# Reading a minibinder interface on holo-[acyl-carrier-protein] synthase

A glutamate lies beside a cluster of phenylalanine, leucine and methionine side chains on holo-[acyl-carrier-protein] synthase from a Clostridiaceae bacterium, placing a charge next to an oily surface. That surface is part of the site for a 92-residue minibinder. The structures and effects described here come from a structural model, so they are plausible predictions that no experiment has checked.

Target sequence: MRIKCGLDLVEVSRIEKAIDNGGDNFLTRIYTNSELLACKQNFQSLAGYFAAKEAVAKALGTGLMTQGIKFVDIEIVKDELNAPLVVLAGAAKARYDEMGGQDIAISITHEKEYAAAVCNIVFGERKSDYDR

Starting binder: NLKEKLEKDFDKVIKEGKKLGKDPSEKKVEKLKKLAEKFVEKYLEFHGDTESSKRVQKVAEEMVEAAEKFANGEGTKDDYVDLFDYFMVVAP

Here is the predicted structure of the unmutated complex.
């Protein structure tokens, strides 16, 4: 059993400036529609979700935009208690499964100027070995 | 001041990157490359050698490489725009 950690810290103003420069196309390339609805244009929330995507990618050992891992492949959703959960798709899911991912957890916090997120992934033996 | 110059250089990269995304050419790629290199140099001077600064440098380099491939027909617009969008978030 192995544990991988990812941590990211994001200035909220970076998200605000990116939205100002990129508009709606930028938002839909970074965030899913579900995420945009949940954040309701709140810059701190959007920064928190961005930090969470970065933290997950770090815990996968790749970073975003490597090995085909896109922003929307790492989706943040809420459970019935409003706790953040991760749904992986595409290349992010493939990487997670290849490494033998067994569980993934995130935590998100933000203040006026900064948002931060942490991700922990529990791995067993590599799943790709038993798939072959 | 250095922060204001950095912000102006960022705006220049964004302006050229948008033009390239809309209508790619080798000339626009060369201009984007020069602007991005100048921006990264000032970014490192202002912010120092940090995890964030290294990420900005890496993303800028990958964005330019994707722009080259897009303009050459060896890469896609989507690959370029994805990296351009990532640059817009990490670099300001």
């Amino acid at each position: 059993m192995r544990i991988k950690c990812g941590l990211d810290l994001v200035e909220v103003s970076r998200i605000e400036k990116a939205i100002d420069n990129g508009g709606d196309n930028f938002l839909t390339r970074i965030y899913t529609n579900s995420e945009l609805l949940a954040c309701k244009q709140n810059f701190q929330s959007l920064a928190g979700y961005f930090a969470a995507k970065e933290a997950v990618a770090k815990a996968l050992g790749t970073g975003l935009m490597t090995q085909g891992i896109k922003f929307v492949d790492i989706e943040i959703v809420k459970d019935e208690l409003n706790a953040p959960l991760v749904v992986l798709a595409g290349a992010a899911k493939a990487r997670y499964d290849e490494m033998g991912g067994q569980d993934i957890a995130i935590s998100i916090t933000h203040e006026k100027e900064y948002a931060a997120a942490v991700c922990n992934i529990v791995f067993g033996e590599r799943k790709s070995d038993y798939d072959r | 001041n250095l922060k204001e110059k950095l912000e102006k250089d960022f705006d220049k990269v964004i302006k050229e990157g948008k033009k390239l995304g809309k209508d790619p050419s080798e000339k626009k790629v060369e201009k984007l490359k020069k602007l991005a290199e100048k921006f990264v140099e000032k970014y490192l001077e202002f912010h120092g050698d940090t995890e964030s600064s290294k990420r900005v440098q890496k993303v800028a380099e990958e964005m330019v490489e994707a722009a080259e491939k897009f303009a050459n027909g060896e890469g896609t617009k989507d690959d370029y725009v994805d990296l351009f969008d990532y640059f817009m978030v990490v670099a300001p």

The binder initially meets the target mostly through helix 4. Its Tyr86 lies beside that glutamate, target Glu54, its Val89 lies against target Phe26 and Phe50, and its aspartates pair with target Arg29. Each design is compared with the parent sequence, meaning the best one so far.

## 1. D79F and M88E

Together, D79F and M88E are predicted to be deleterious. In the parent, binder Asp79 only grazes target Lys70, while Met88 rests against target Asn21 and Gly22. A charged glutamate may suit that uncharged patch poorly, but the variant cannot be placed reliably, so the cause is uncertain.

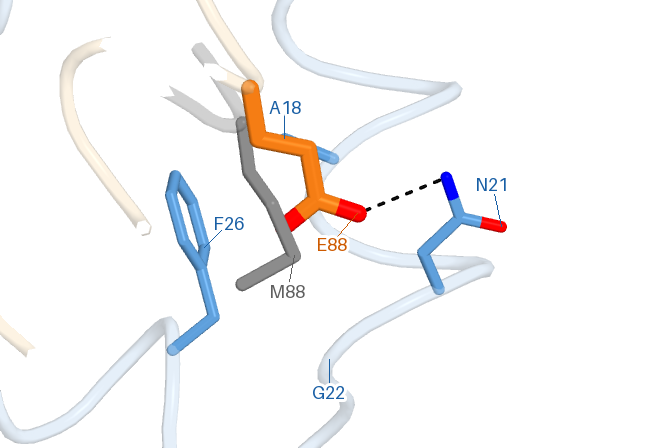
M88E near target Ala18, Asn21, Gly22 and Phe26, with the old side chain in gray, the new one in orange and target residues in blue. These views use one predicted model apiece and draw its polar contacts as dashes; the text counts only contacts that most of the models share.

## 2. F10I and Y86M

The design with F10I and Y86M ranks far worse and has no dependable bound structure. Binder Phe10 is peripheral, whereas Tyr86 contacts target Phe50, Leu64, Met65 and Phe71 and hydrogen-bonds to Glu54. Methionine offers neither ring nor hydroxyl, making it the likelier cause.

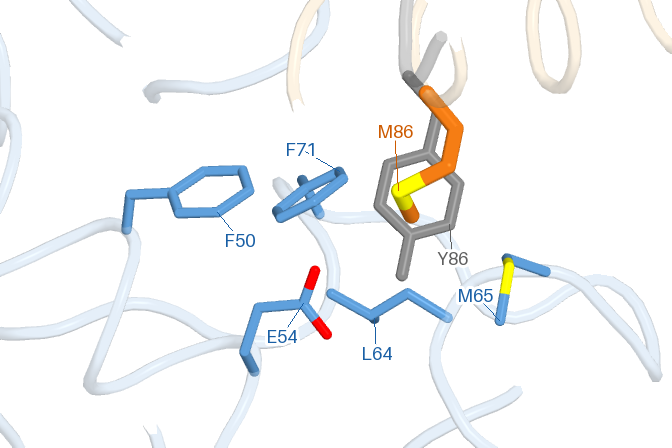
Y86M with target Phe50, Glu54, Leu64, Met65 and Phe71.

## 3. D78P and V90A

Combining D78P with V90A is predicted to be damaging, and the binder's placement becomes uncertain. Binder Asp78 holds target Arg29 through a salt bridge and a backbone hydrogen bond, while Val90 only brushes target Arg14 and Glu54. Proline removes the charge and may distort helix 4.

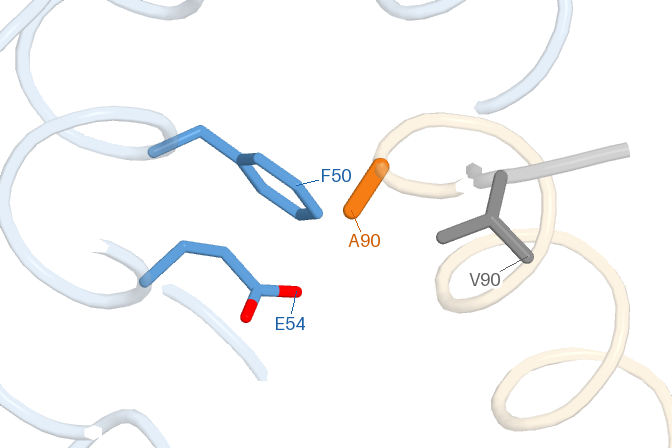
V90A beside target Phe50 and Glu54.

## 4. D85N and P92Q

D85N with P92Q is predicted to be strongly beneficial, and this design becomes the parent sequence. Binder Asn85 gives up the aspartate's salt bridge to target Arg29, keeps Phe26 and reaches Ile30. A neutral group probably sits more comfortably against these hydrophobic residues.

At the binder's tip, Gln92 retains proline's contacts with target Arg14 and Lys17 and adds a hydrogen bond to the Arg14 backbone. Binder Val89 gains target Ile15, though Tyr43 and Ser52 lose their hydrogen bonds to Arg14. Either substitution could account for the gain.

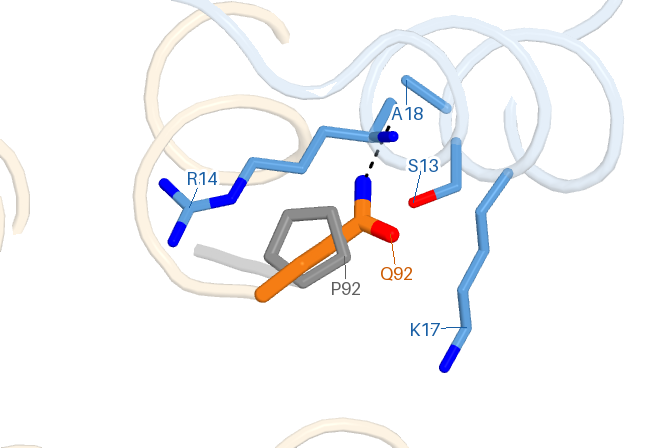
P92Q with target Ser13, Arg14, Lys17 and Ala18.

## 5. M88Y and Q92Y

With M88Y and Q92Y, the design ranks worse. Binder Tyr88 spreads beyond target Asn21 to Lys17 and Ala18, but Tyr92 lacks glutamine's hydrogen bonds to Arg14, and binder Asn85 loses target Ile30. The extra aromatic surface apparently fails to repay those losses.

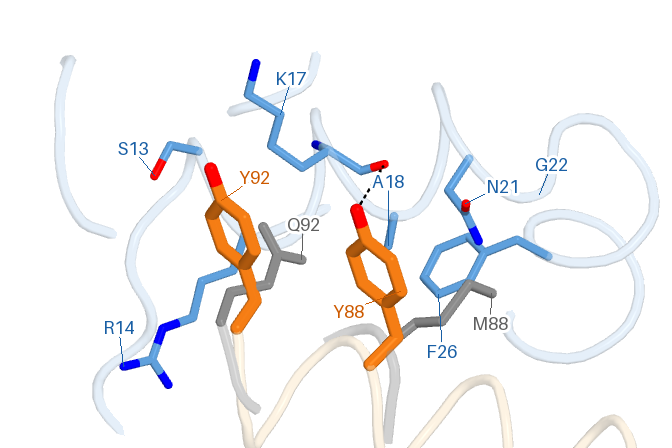
Q92Y and M88Y with target Arg14, Lys17, Ala18, Asn21 and their neighbors.

## 6. D79P and V89A

D79P and V89A are predicted to be severely damaging as a pair, leaving no trustworthy complex. In the parent, binder Asp79 pairs with target Lys70, and Val89 nestles against target Ile15, Phe26 and Phe50. Alanine would probably leave a hydrophobic gap, and proline could disturb the helix.

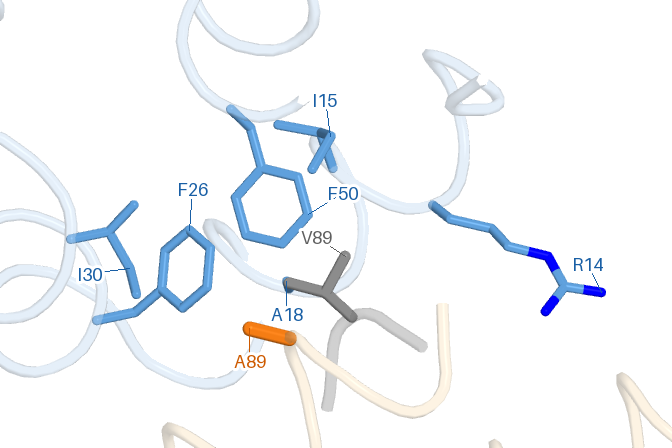
V89A among target Ile15, Phe26, Phe50 and nearby residues.

## 7. E62D and Y86T

This design, carrying E62D and Y86T, ranks far worse. Binder position 62 makes only glancing contact before and after. Thr86, however, retains just target Phe71 from tyrosine's contacts, losing the Glu54 hydrogen bond, and binder Arg55 parts from target Asp8. Threonine seems too short to span the site.

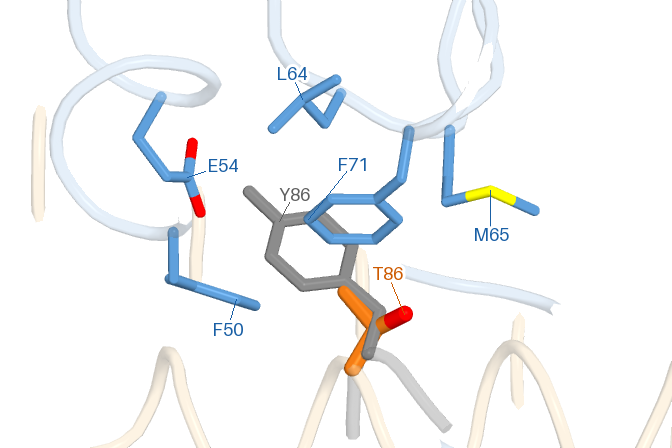
Y86T with target Phe50, Glu54, Leu64, Met65 and Phe71.

## 8. N85M and M88L

N85M and M88L are predicted to be advantageous, and both pass into the parent sequence. Binder Met85 keeps target Phe26 and Ile30 and extends to Gly22 and Asn25. Leu88 keeps target Asn21 and adds Ala18. A flexible nonpolar chain and a compact branched one plausibly cover this surface more fully, though their contributions cannot be separated.

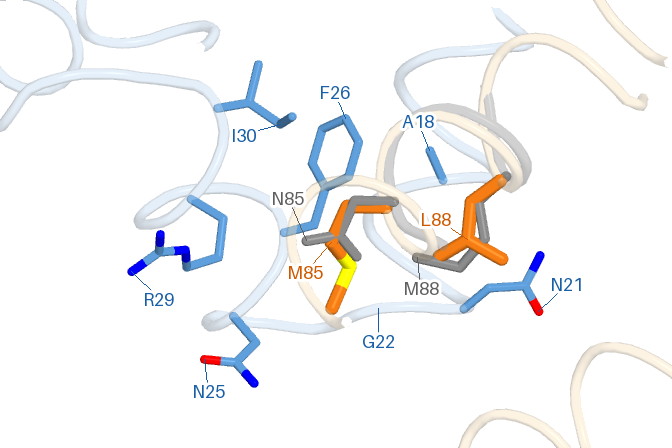
N85M and M88L with target Ala18, Asn21, Gly22, Asn25, Phe26, Arg29 and Ile30.

## 9. E51Q and D79Y

The predicted effect of E51Q with D79Y is neutral, so the parent sequence stays. Binder Gln51 loses a faint contact with target Lys58. Tyr79 trades a marginal approach to target Lys70 for contact with Met65 and a hydrogen bond to its backbone. These changes may cancel, or both may matter little.

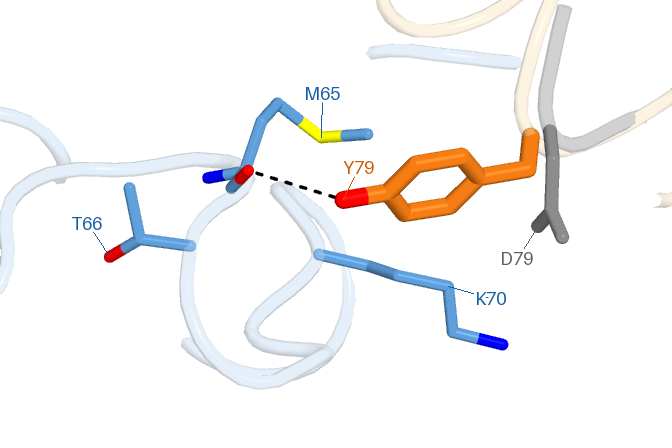
D79Y near target Met65, Thr66 and Lys70.

## 10. M85H and L88V

Introducing M85H and L88V makes the design rank far worse. Binder His85 still meets target Gly22, Phe26 and Ile30 but exchanges Asn25 for Arg29, which binder Val81 no longer contacts. Val88 reaches target Ala18 but not Asn21. A rigid polar ring and a shortened branch probably fit less snugly.

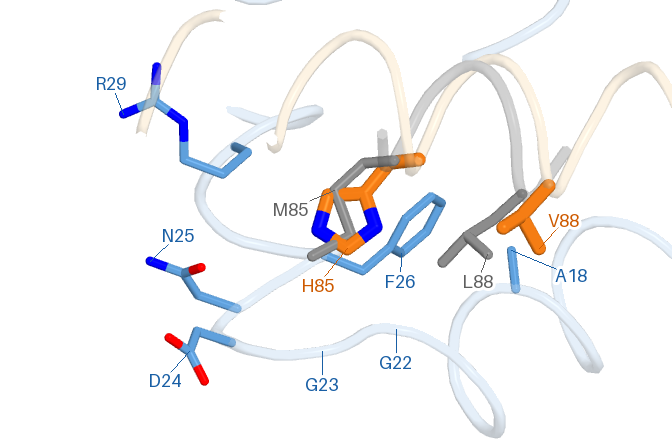
M85H and L88V with target Ala18, Gly22, Asn25, Phe26, Arg29 and adjacent residues.

## 11. D79Q and Y86R

D79Q plus Y86R is predicted to be highly deleterious. Binder position 79 loses only its fleeting contact with target Lys70. Arg86 forms a salt bridge with target Glu54 and keeps Phe71, but abandons Phe50, Leu64 and Met65. Matching the glutamate's charge appears to be a poor substitute for covering its hydrophobic surroundings.

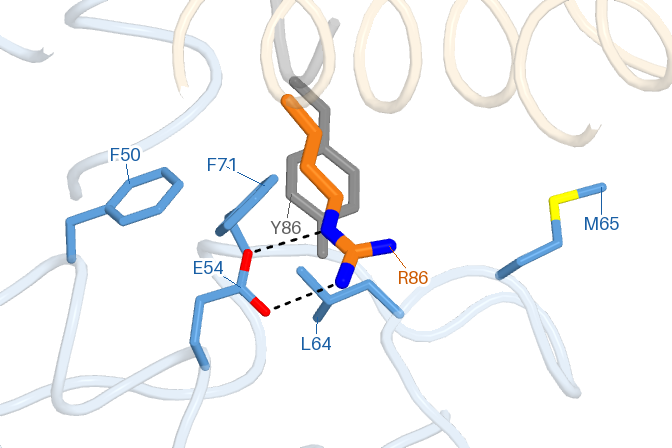
Y86R with target Phe50, Glu54, Leu64, Met65 and Phe71.

## 12. E62P and Q92M

The pair E62P and Q92M ranks worse. Binder Pro62 loses a light touch on target Met65 and Thr66 and may bend helix 3. Met92 only skims target Arg14 and Lys17, without the backbone hydrogen bond that Gln92 makes to Arg14. The tip therefore looks less securely held.

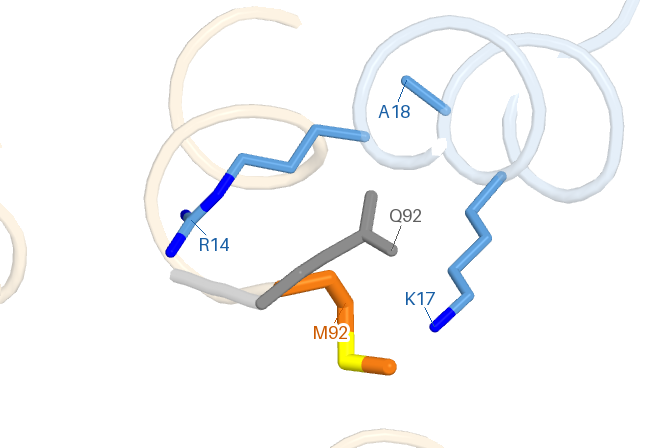
Q92M beside target Arg14, Lys17 and Ala18.

## 13. F39N and E62M

F39N and E62M are predicted to be beneficial and are carried forward in the parent sequence. Binder Met62 settles against target Met65, which glutamate only grazed, a reasonable pairing of nonpolar chains. Binder Tyr43 also regains its hydrogen bond to target Arg14, and Val81 reaches target Asn25. Position 39 has no lasting target contact with either residue, so the contacts leave its role unexplained.

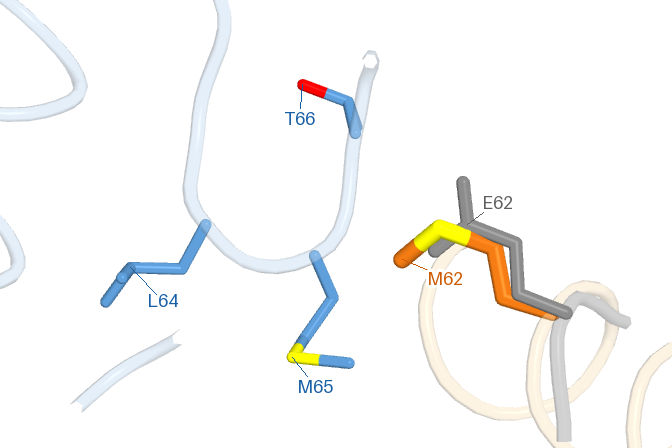
E62M with target Leu64, Met65 and Thr66.

## 14. L83I and L88P

Making L83I and L88P together is predicted to be very damaging. Binder Ile83 nearly loses leucine's contact with target Met65, and Pro88 keeps target Ala18 but drops Asn21. Binder Asp78 and Asp82 also lie less closely against target Arg29. Proline cannot donate a helical backbone hydrogen bond, so it may unsettle helix 4.

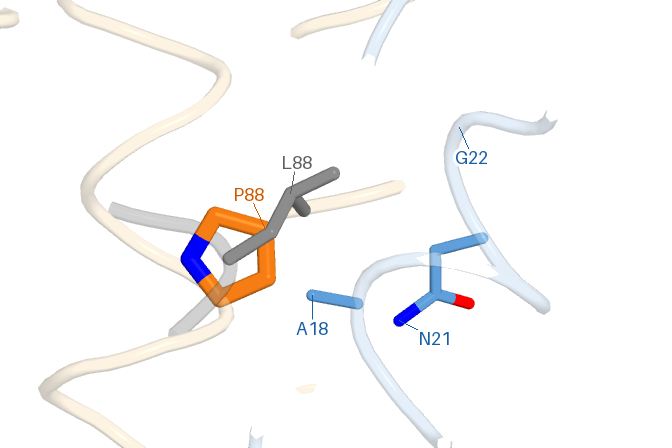
L88P near target Ala18, Asn21 and Gly22.

## 15. K58Y and V90I

Here K58Y and V90I yield a design that ranks worse. Binder Tyr58 reaches target Thr66, where lysine had no stable partner, and Ile90 preserves the backbone hydrogen bond to target Arg14. However, binder Tyr43 loses its bond to Arg14, and Val81 loses target Asn25. The added bulk may nudge other contacts apart.

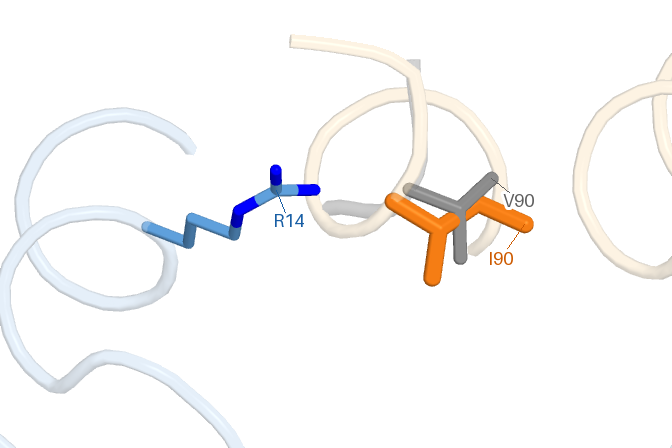
V90I beside target Arg14.

## 16. Y86N and L88F

Y86N with L88F ranks far worse. The binder shifts on the target, and its Asn86 hydrogen-bonds to target Arg29, retaining only Met65 of tyrosine's partners. Phe88 adds target Gly22 and Phe26 to leucine's contacts, but binder Glu51 loses its salt bridge to target Lys58. The shift suggests that the tyrosine helps set the binder's position.

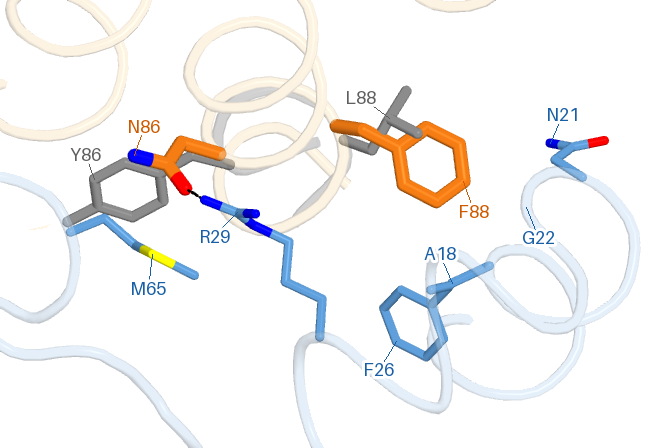
Y86N and L88F, with the old binder overlaid on the new pose, near target Ala18, Asn21, Gly22, Phe26, Arg29 and Met65.

## 17. E51M and V90L

E51M and V90L are predicted to be strongly deleterious, and the model finds no convincing arrangement. Methionine cannot maintain binder Glu51's salt bridge to target Lys58, although losing the charge was tolerated in design 9, when that contact was faint. Leucine may instead crowd position 90, whose backbone bonds to target Arg14. The cause remains unresolved.

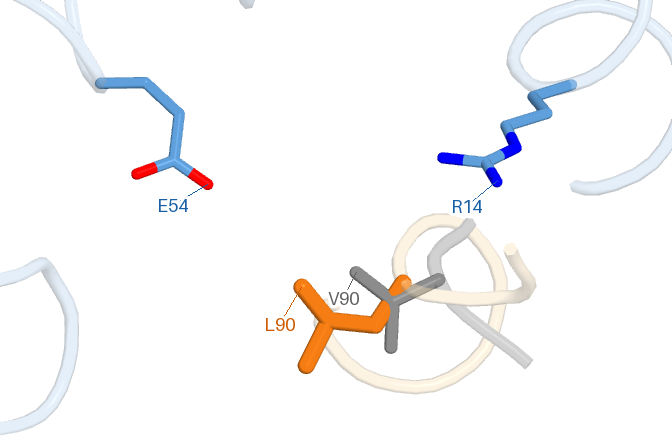
V90L with target Arg14 and Glu54.

## 18. I14L and K18E

Substituting I14L and K18E in helix 1 is predicted to be deleterious. Binder Leu14 meets target Asn21 as isoleucine does, but Glu18 loses lysine's hydrogen bond to the Asn21 backbone. A carboxylate cannot donate a hydrogen bond to a backbone carbonyl, which may explain the decline.

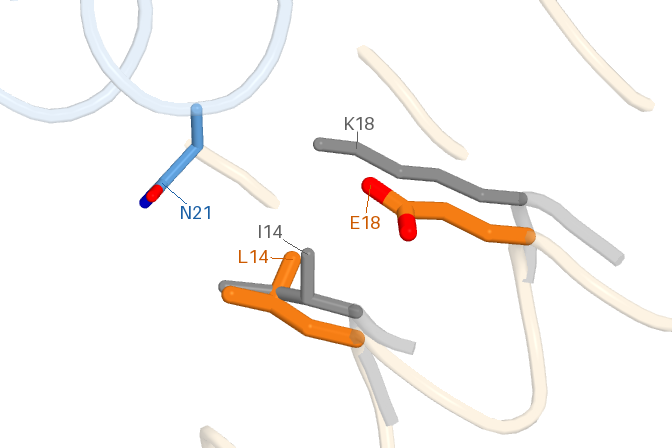
I14L and K18E beside target Asn21.

## 19. D78E and Y86W

With D78E and Y86W, the design ranks far worse and cannot be positioned with confidence. Glutamate keeps the charge that binder Asp78 presents to target Arg29, though with a longer reach. Tryptophan is aromatic, but it is bulkier than Tyr86 and lacks the hydroxyl for target Glu54, making it the stronger suspect.

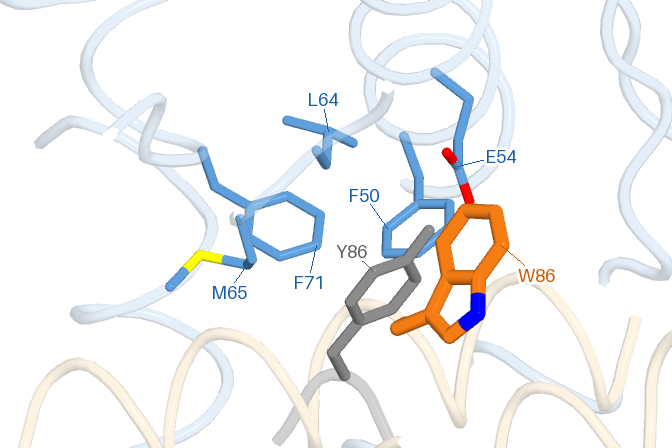
Y86W overlaid on the earlier design's pose, with target Phe50, Glu54, Leu64, Met65 and Phe71.

## What this target wants from a binder

Design 13 is the best overall, ranking far better than the start with a confidently predicted interface. It differs from the start by F39N, E62M, D85M, M88L and P92Q.

Final binder: NLKEKLEKDFDKVIKEGKKLGKDPSEKKVEKLKKLAEKNVEKYLEFHGDTESSKRVQKVAEMMVEAAEKFANGEGTKDDYVDLFMYFLVVAQ

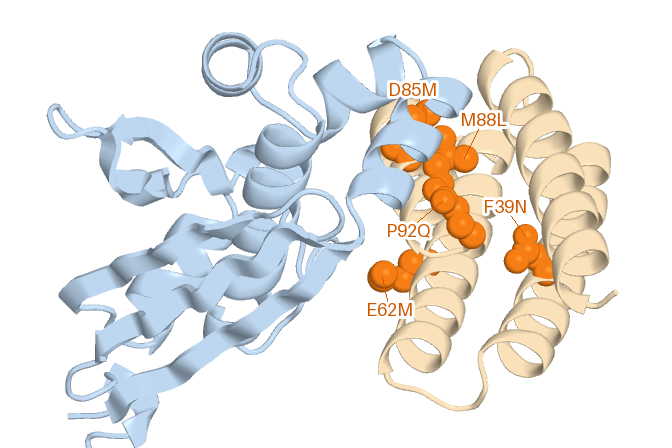
The whole final complex, with the target in pale blue, the binder in pale orange and side chains that differ from the start as orange spheres.

The predictions favor an interface carried by binder helix 4, with Tyr86 covering target Phe50, Leu64, Met65 and Phe71 while hydrogen-bonding to Glu54. Every design that replaces it ranks far worse, although each also carries another substitution. Nearby, they favor nonpolar side chains of suitable size: Val89 against target Ile15, Phe26 and Phe50, Met85 against Phe26 and Ile30, Leu88 against Ala18 and Asn21, and Leu83 and Met62 against Met65.

Around these, the favored design supplies polar partners. Binder Asp78 and Asp82 pair with target Arg29, Arg55 with target Asp8 and Glu54, and Glu51 with target Lys58. Binder Lys18 bonds to the backbone of target Asn21, while Gln92, Tyr43 and the backbone at positions 89 and 90 engage target Arg14.

The predictions argue against prolines in the contacting helices, smaller side chains at 88 or 89, aromatic rings at 88, and exchanging Val90 or Gln92 for the residues tried. Above all, they disfavor giving up tyrosine's combination of hydrophobic cover and hydrogen bonding, even for a new salt bridge.